# Substitutions in a minibinder against a GatB/YqeY domain-containing protein

The target is a GatB/YqeY domain-containing protein.

Target sequence: MTTLKEQLRTDLTAAMKSRDELVKATLRLTLTAIGNAEVSGTSARELSDDEVLTVITKESKKRAESAEAFAAAGRDEQAAQERAEAEVLARYLPTQLSDDEVDALARQAVADVTAETGEQPGPRQMGQVMKKANAAAEGRAEGGRIAAAVKKQLVG

Starting binder sequence: GLSPGDRYVEKFERRQMKDLLDAAEYFARLLRKKFSGNQAVVREVSEIEAQIKEMIRNDDPRAEPFLEFFESLL

A model of the two together, with the target as the first chain:
Amino acid sequence: MTTLKEQLRTDLTAAMKSRDELVKATLRLTLTAIGNAEVSGTSARELSDDEVLTVITKESKKRAESAEAFAAAGRDEQAAQERAEAEVLARYLPTQLSDDEVDALARQAVADVTAETGEQPGPRQMGQVMKKANAAAEGRAEGGRIAAAVKKQLVG
Amino acid sequence: GLSPGDRYVEKFERRQMKDLLDAAEYFARLLRKKFSGNQAVVREVSEIEAQIKEMIRNDDPRAEPFLEFFESLL
């Protein structure tokens, strides 16, 4: 099974061969950021796939911030380049859950707690429900979205 | 003098240079590890790294084919 870091390296090599300058520039810097994180602690280590996903998310956010700054300065071509790089990185990130999907996992989390305890949870059991809902989301929804959906299920 | 918009752009251009310098260092580190049994190669990688970084600091487009050469050896 290929790690996410190995996939990024394979894709960088492919971009070099196809002369895909956008993908090449994006992945070069992303792999560099991963490598820096691997040596930033007390001792060198390899990042897990989850840690690599965190780096990719951070790199994508940096490009979104740069795009806004370039656009505000009237530098539309540079803004477009930054946005295009963020799109390359998005290909490696899990697809975010829709509002309907977040609502569904919140309902399932309530059902799971109900099955475990024998009674429907109220607001005092929000922590129990959130634990299940966050696990079910598998990082594909920001926690505030999940909390709002769970709260809606518990108070109606 | 720089306008406020130019200062924002300059900040992100300096980030871009720093990112490229970091990339040169990272790929050189990988190559030194890969070829660690051959000190002549390790020394040559370090010398090429220094040349790449100088080219990056001078906005010299010749840095790009050297970075690609480093990347191709991995």
């Amino acid at each position: 099974m290929t790690t996410l870091k190995e996939q990024l390296r394979t894709d960088l090599t492919a971009a070099m061969k196809s002369r895909d300058e956008l993908v090449k520039a994006t992945l070069r810097l992303t792999l560099t950021a991963i490598g820096n994180a691997e040596v930033s602690g007390t001792s060198a280590r390899e990042l897990s796939d989850d840690e690599v996903l965190t780096v990719i998310t951070k790199e994508s956010k940096k490009r979104a911030e740069s795009a806004e700054a370039f656009a505000a300065a009237g530098r539309d071509e540079q803004a477009a380049q930054e946005r295009a790089e963020a799109e390359v990185l998005a290909r490696y990130l899990p697809t975010q859950l829709s509002d309907d999907e977040v609502d569904a996992l919140a309902r399932q989390a309530v059902a799971d707690v109900t099955a475990e305890t024998g009674e429907q949870p109220g607001p005092r059991q929000m922590g129990q429900v959130m634990k299940k809902a966050n696990a079910a989301a598998e990082g594909r929804a920001e926690g505030g979205r999940i909390a709002a959906a769970v709260k809606k299920q518990l108070v109606g | 003098g720089l306008s406020p918009g130019d200062r924002y752009v300059e900040k992100f251009e300096r980030r871009q240079m720093k990112d490229l310098l970091d990339a040169a260092e990272y790929f050189a580190r990988l190559l030194r590890k890969k070829f660690s049994g051959n000190q002549a190669v390790v020394r040559e990688v370090s010398e090429i790294e220094a040349q790449i970084k100088e080219m990056i600091r001078n906005d010299d487009p010749r840095a790009e084919p050297f970075l690609e050469f480093f990347e191709s050896l991995l």

All structures and binding outcomes here are computed from a model of the interface, not measured.

1. For the binder's E64W variant, predicted affinity declines relative to the starting design. E64, in the binder's third helix, forms salt bridges with target K24 and R28, although it also lies near the like-charged target E21. With tryptophan there, the binder cannot be placed reliably, so its new contacts are unknown. A bulky, neutral ring probably suits this charged patch poorly. The starting design remains the incumbent, the best design so far, on which the next substitution is made.

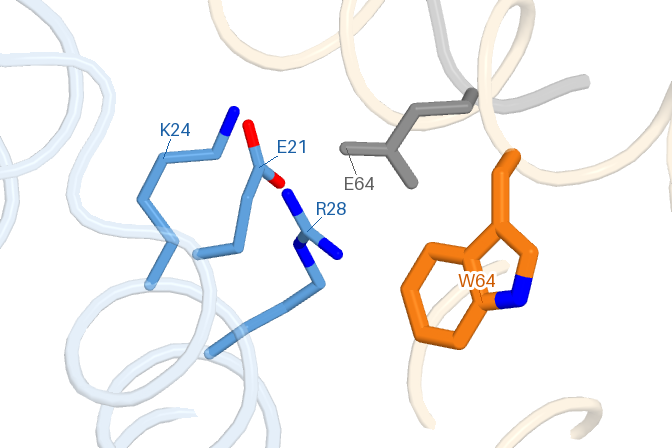
Binder E64W with target E21, K24 and R28, showing the old side chain in gray, the new one in orange and target residues in blue. These views use one predicted model apiece and draw its polar contacts as dashes; the description keeps to bonds found in a majority of the models.

2. With E71N, predicted binding goes down. Binder E71, farther along the third helix, rests against target M16 and R28 and pairs its charge with that arginine. Asparagine is polar but shorter and uncharged, so it may lack both the reach and the attraction. The model gives no trustworthy arrangement of the complex against which to check this, and E71 stays.

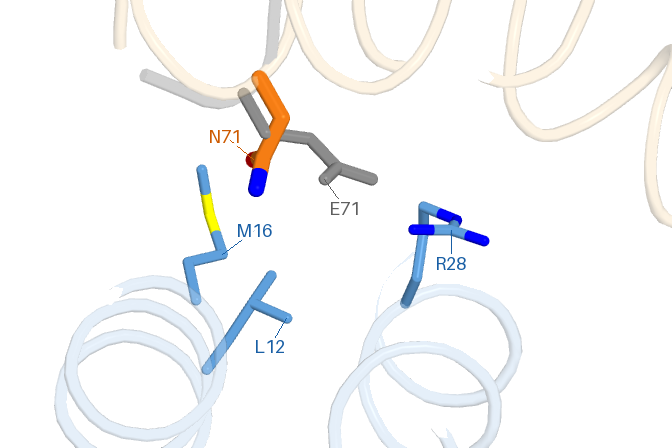
Binder E71N beside target L12, M16 and R28.

3. E68Y is a predicted regression from the incumbent. Binder E68, also in the third helix, lies against target K24 and forms a salt bridge with it, close to target E21. How the tyrosine variant would sit is uncertain. A reasonable inference is that an acid here gains more from the lysine than it loses to the neighboring glutamate.

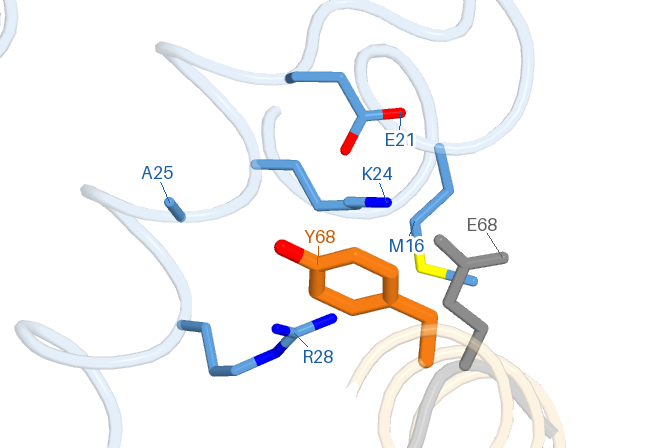
Binder E68Y, overlaid on the earlier design's pose, with target M16, E21, K24, A25 and R28.

4. The computed effect of E71L on binding is negative. Leucine could in principle offer a nonpolar surface to target M16, but it cannot replace the salt bridge from binder E71 to target R28. Again no dependable placement emerges. Since both a polar and a nonpolar neutral residue fall short, the charge at this position probably matters.

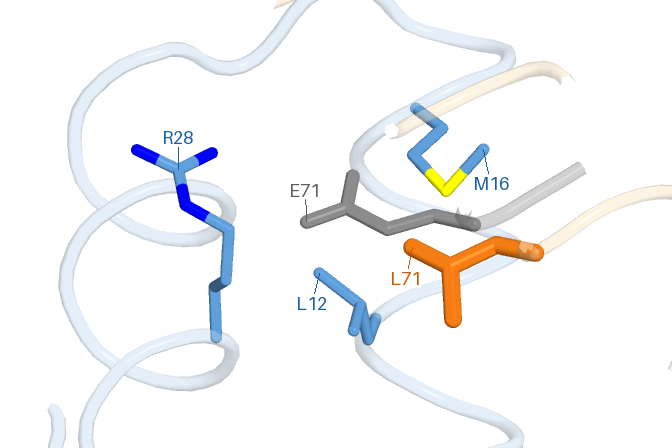
Binder E71L with target L12, M16 and R28.

5. With F12A on the binder, predicted affinity increases greatly relative to the incumbent. F12, in the first helix, contacts target S66, A69 and F70, and alanine keeps the contacts with S66 and F70. Around it the interface shifts: binder E13 and Q16 now meet target F70, and E13 takes over from binder D6 in pairing with target R75. Binder V9 leaves target R75, and binder A23 leaves target R28. The rigid phenyl ring may have kept the helix from settling against this surface. The F12A variant becomes the incumbent.

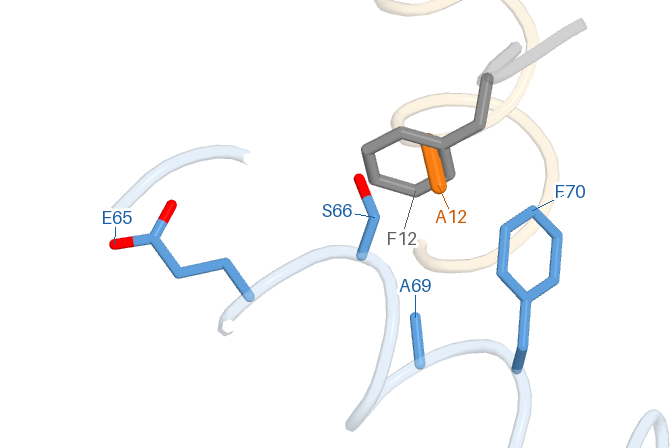
Binder F12A with target E65, S66, A69 and F70.

6. For the Y26G variant, modelled affinity declines. Binder Y26, later in the first helix, lies across target T32 and G35. Glycine only grazes target N36, and binder D19 loses its contact with target L29. Removing the side chain probably costs useful packing, and glycine's flexibility also tends to destabilize a helix.

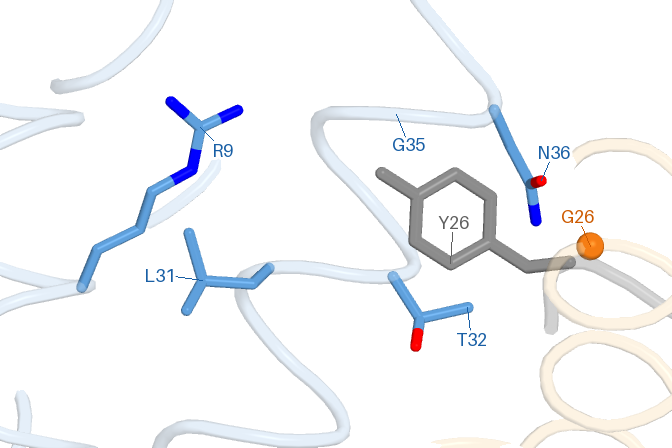
Binder Y26G among target R9, L31, T32, G35 and N36.

7. With E13D, predicted binding drops sharply. In the first helix, binder E13 both leans on target F70 and forms a salt bridge with target R75. Aspartate, one methylene shorter, keeps the bridge but loses the ring contact. Binder D19 also loses a bridge to target R63, while binder A23 regains contact with target R28 and binder E64 gains bridges to target K24 and R28. Charge alone appears insufficient at position 13, where glutamate's length lets it serve both partners.

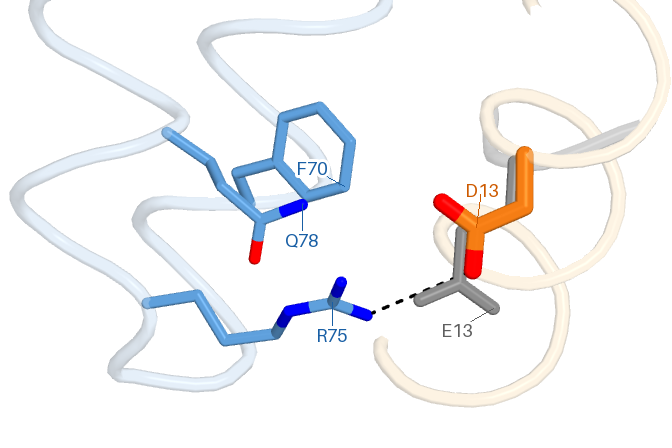
Binder E13D near target F70, R75 and Q78.

8. E68D is a predicted improvement on the incumbent. Binder E68 at this stage has only a salt bridge to target K24. Aspartate bridges to both K24 and R28 of the target and rests against the lysine, despite approaching target E21. Binder L67 gains contact with target R28 and binder E71 with target M16, although the bridge from binder D19 to target R63 is lost. Here the shorter acid seems to let the third helix fit more closely. The incumbent now carries F12A+E68D.

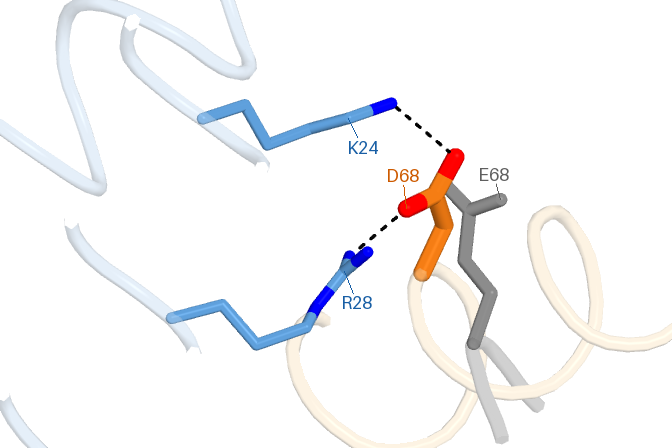
Binder E68D with target K24 and R28.

9. The predicted effect of R15D on binding is strongly negative. Binder R15, in the first helix, lies along target K62, hydrogen-bonds to target S66 and forms a salt bridge with target E82, tolerating the nearby positive charge of target R63. Aspartate retains only the K62 contact. Binder A23, L67 and D68 also lose packing, while binder V9 meets target A69 and binder D19 pairs with target R63. A short acid presumably cannot replace either of arginine's polar interactions.

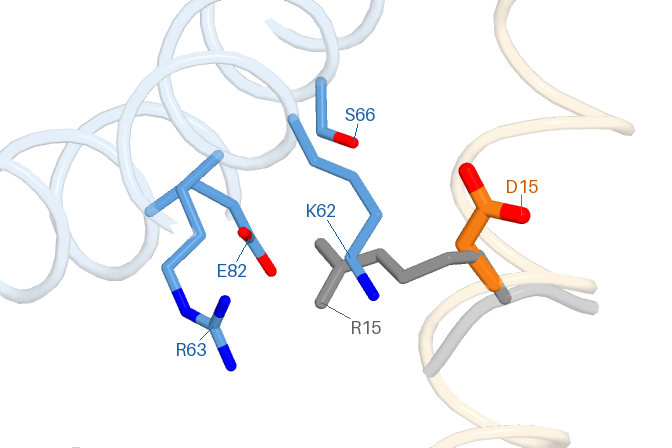
Binder R15D with target K62, R63, S66 and E82.

10. With D68W on the binder, computed affinity decreases relative to the incumbent. Tryptophan finds contacts with target R28 and L29, but gives up aspartate's salt bridges to target K24 and R28. Binder F27 and L67 both lose their packing against that arginine. As with tyrosine in round 3, aromatic surface seems a poor exchange for negative charge here.

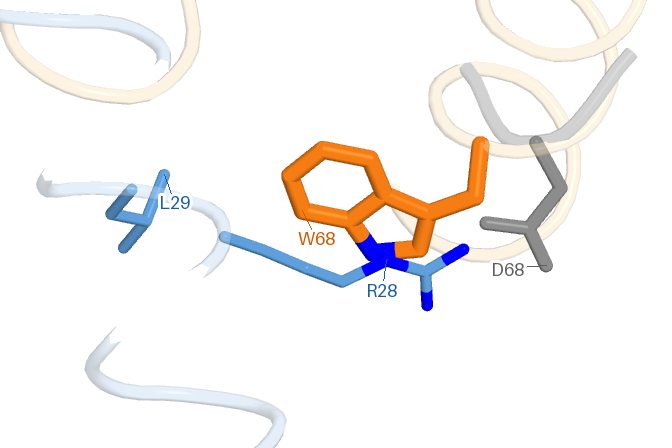
Binder D68W with target R28 and L29, the old binder overlaid on the new pose.

11. For the D19M variant, predicted affinity declines steeply. In the incumbent, binder D19 sits in the first helix against target L29 and forms a salt bridge with target K62, near the like-charged target E59. Methionine might suit the leucine but cannot pair with the lysine. The missing charge is a plausible cause, though the variant's position on the target is too uncertain to confirm it.

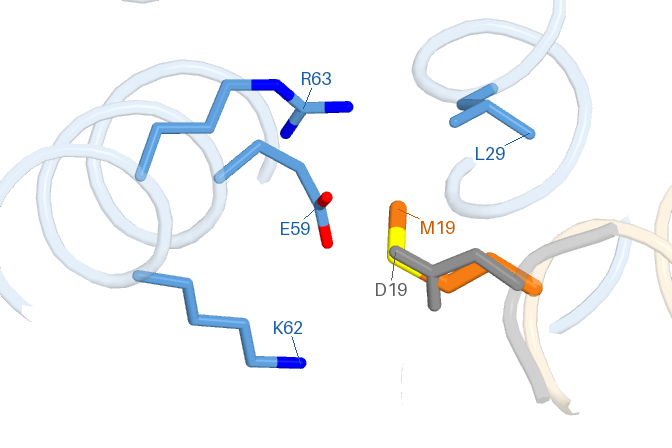
Binder D19M among target L29, E59, K62 and R63.

12. With D68Q, binding is expected to go down. Glutamine merely brushes target E21, K24 and R28, where aspartate bridges to both basic residues. Binder A23 and L67 lose their contacts with target T32 and R28, respectively. A restored bridge from binder D19 to target R63 does not compensate. Polarity without charge appears inadequate at position 68.

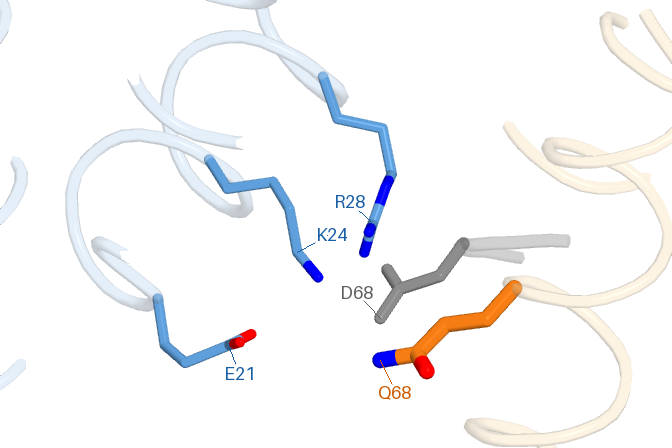
Binder D68Q beside target E21, K24 and R28.

13. R15L is a large predicted regression from the incumbent. Leucine makes no consistent contact with the target, so arginine's interactions with target K62, S66 and E82 all disappear, and binder L67 comes off target R28. Removing the positive charge near target R63 is apparently worth much less than the interactions given up.

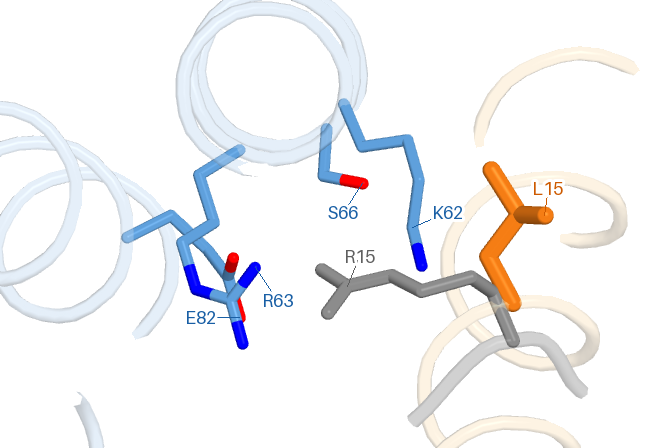
Binder R15L near target K62, R63, S66 and E82.

14. The modelled effect of R15Q on binding is strongly negative. Glutamine still touches target K62, but makes neither the hydrogen bond to target S66 nor the salt bridge to target E82. Binder D68 also loses its packing against target K24. Acidic, nonpolar and neutral polar replacements have all fared badly, which suggests that position 15 depends on arginine's combination of reach and positive charge.

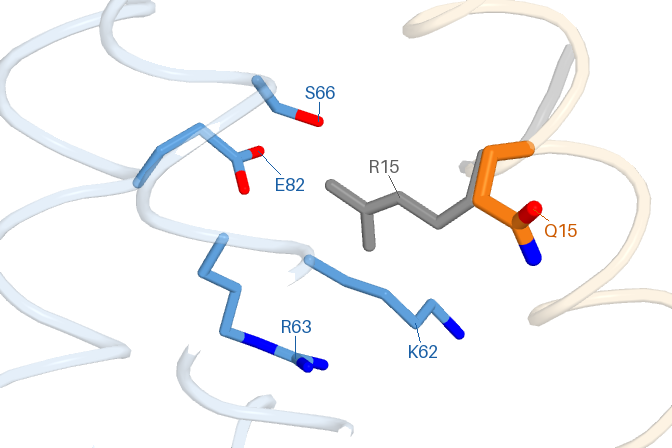
Binder R15Q beside target K62, R63, S66 and E82.

15. With E64W, now made on the F12A+E68D binder, predicted affinity decreases relative to the incumbent. In this background, binder E64 shows only an unfavorable proximity to target E21, so lost salt bridges at this position cannot explain the result. Tryptophan scarcely reaches target R28, while binder L67 and D68 lose their packing against target R28 and K24, respectively. The large ring may unsettle its neighbors, a reading that also fits round 1.

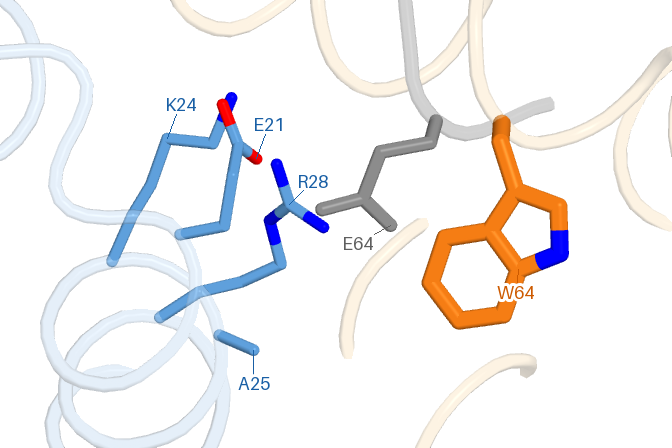
Binder E64W with target E21, K24, A25 and R28.

16. For the F27L variant, predicted affinity improves. Binder F27, in the first helix, rests on target R28, whereas leucine makes only glancing contact with it. Binder E71 trades its packing against R28 for contact with target L12, while keeping its salt bridge. The smaller side chain may ease crowding around the arginine, but the contacts alone do not clearly explain the gain. F27L is carried forward in the incumbent.

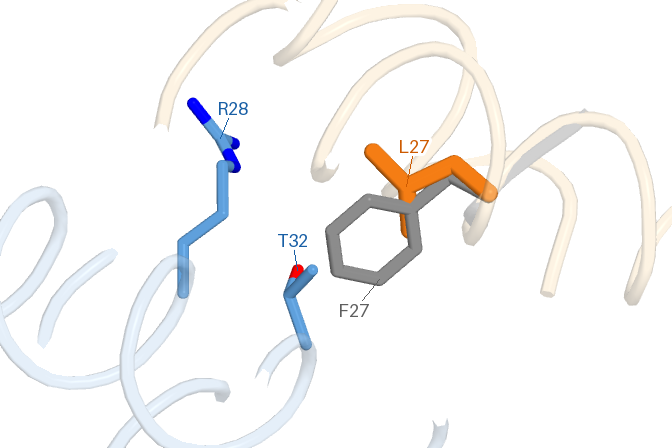
Binder F27L with target R28 and T32.

17. With A12M, predicted binding stays about the same. Alanine contacts target S66 and F70, while methionine contacts target E65 and S66. Binder R15 switches its salt bridge from target E82 to E65, moves clear of target R63 and hydrogen-bonds to the backbone of target K62. Binder Y26 gains a hydrogen bond to target R9. Since a long, flexible side chain is tolerated, phenylalanine's difficulty here probably involves shape and rigidity more than size alone. The incumbent keeps A12.

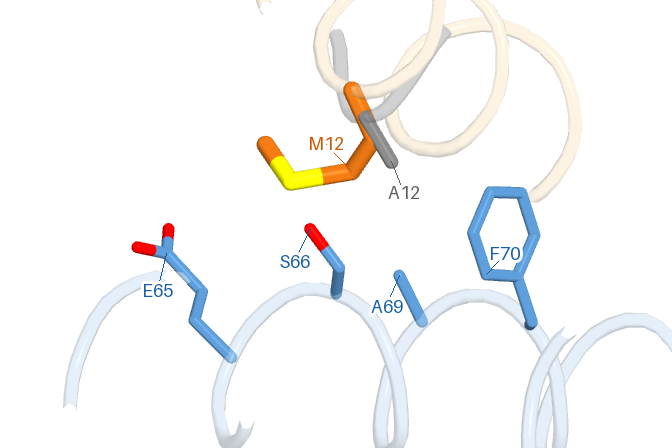
Binder A12M with target E65, S66, A69 and F70.

18. L20A brings no appreciable predicted change from the incumbent. At this position in the binder's first helix, leucine and alanine alike only skim target L29. The larger side chain seems to contribute little to the interface, but trimming it offers no advantage, so L20 stays.

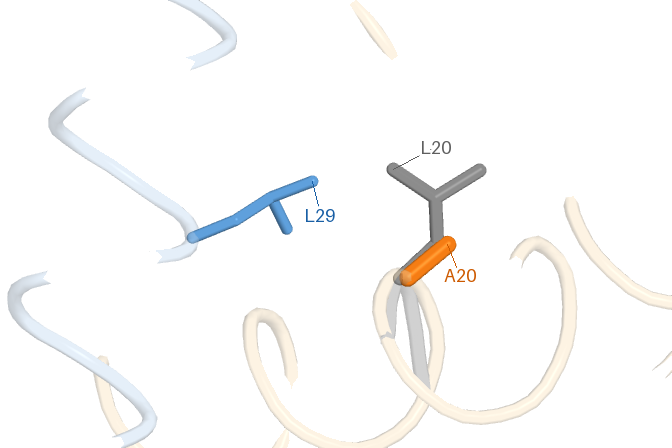
Binder L20A beside target L29.

19. The computed effect of Y26N on binding is roughly neutral. Asparagine keeps tyrosine's contact with target T32 but not with target G35, and binder R29 loses a hydrogen bond to target N36. Taken with the glycine result in round 6, this suggests that a side chain reaching T32 is useful while the aromatic ring is dispensable. The incumbent keeps Y26.

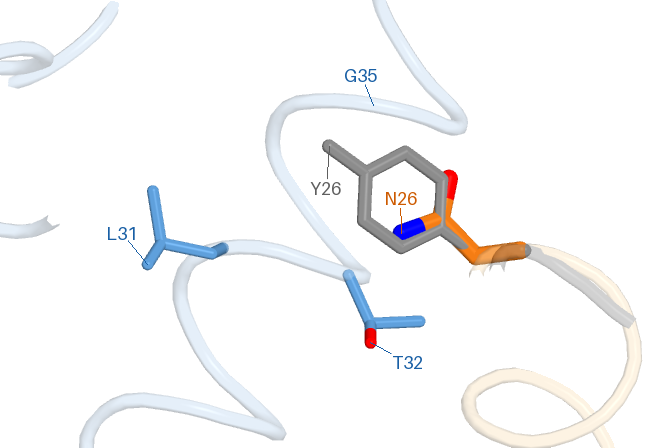
Binder Y26N with target L31, T32 and G35.

The best design of the series is F12A+E68D+F27L. It is predicted to bind far better than the starting design, and its interface is modelled with confidence.

Final binder sequence: GLSPGDRYVEKAERRQMKDLLDAAEYLARLLRKKFSGNQAVVREVSEIEAQIKEMIRNDDPRAEPFLDFFESLL

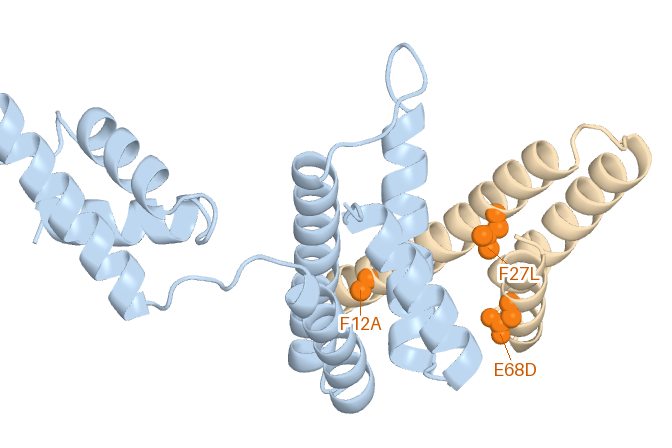
The whole final complex, with the target in pale blue, the binder in pale orange and the side chains that differ from the start as orange spheres.

The predictions favor a binder whose first helix pairs charges with the target at the appropriate reach. Binder position 13 prefers glutamate, long enough to meet both target F70 and R75. Position 15 prefers arginine, directed at target S66 and E82, and position 19 an acid near target K62. The replacements tried at these positions bring the largest predicted losses. Binder V9, A12 and Q16 complete the packing around target F70.

On the binder's third helix, the predictions favor acids at positions 64, 68 and 71, facing target K24 and R28, with binder L67 resting against the arginine. Aspartate is preferred at 68, while glutamate at 71 also reaches target L12 and M16. Side-chain length must be judged site by site, since shortening glutamate to aspartate helps predicted binding at 68 and greatly harms it at 13.

For packing, the predictions favor alanine or methionine at binder position 12, leucine at 27, and a side chain at 26 that touches target T32, whether tyrosine or asparagine. Position 20 accepts leucine or alanine. They disfavor phenylalanine at 12 or 27, glycine at 26, large aromatic rings at 64 or 68, and neutral replacements for the charged side chains at 15, 19, 68 and 71.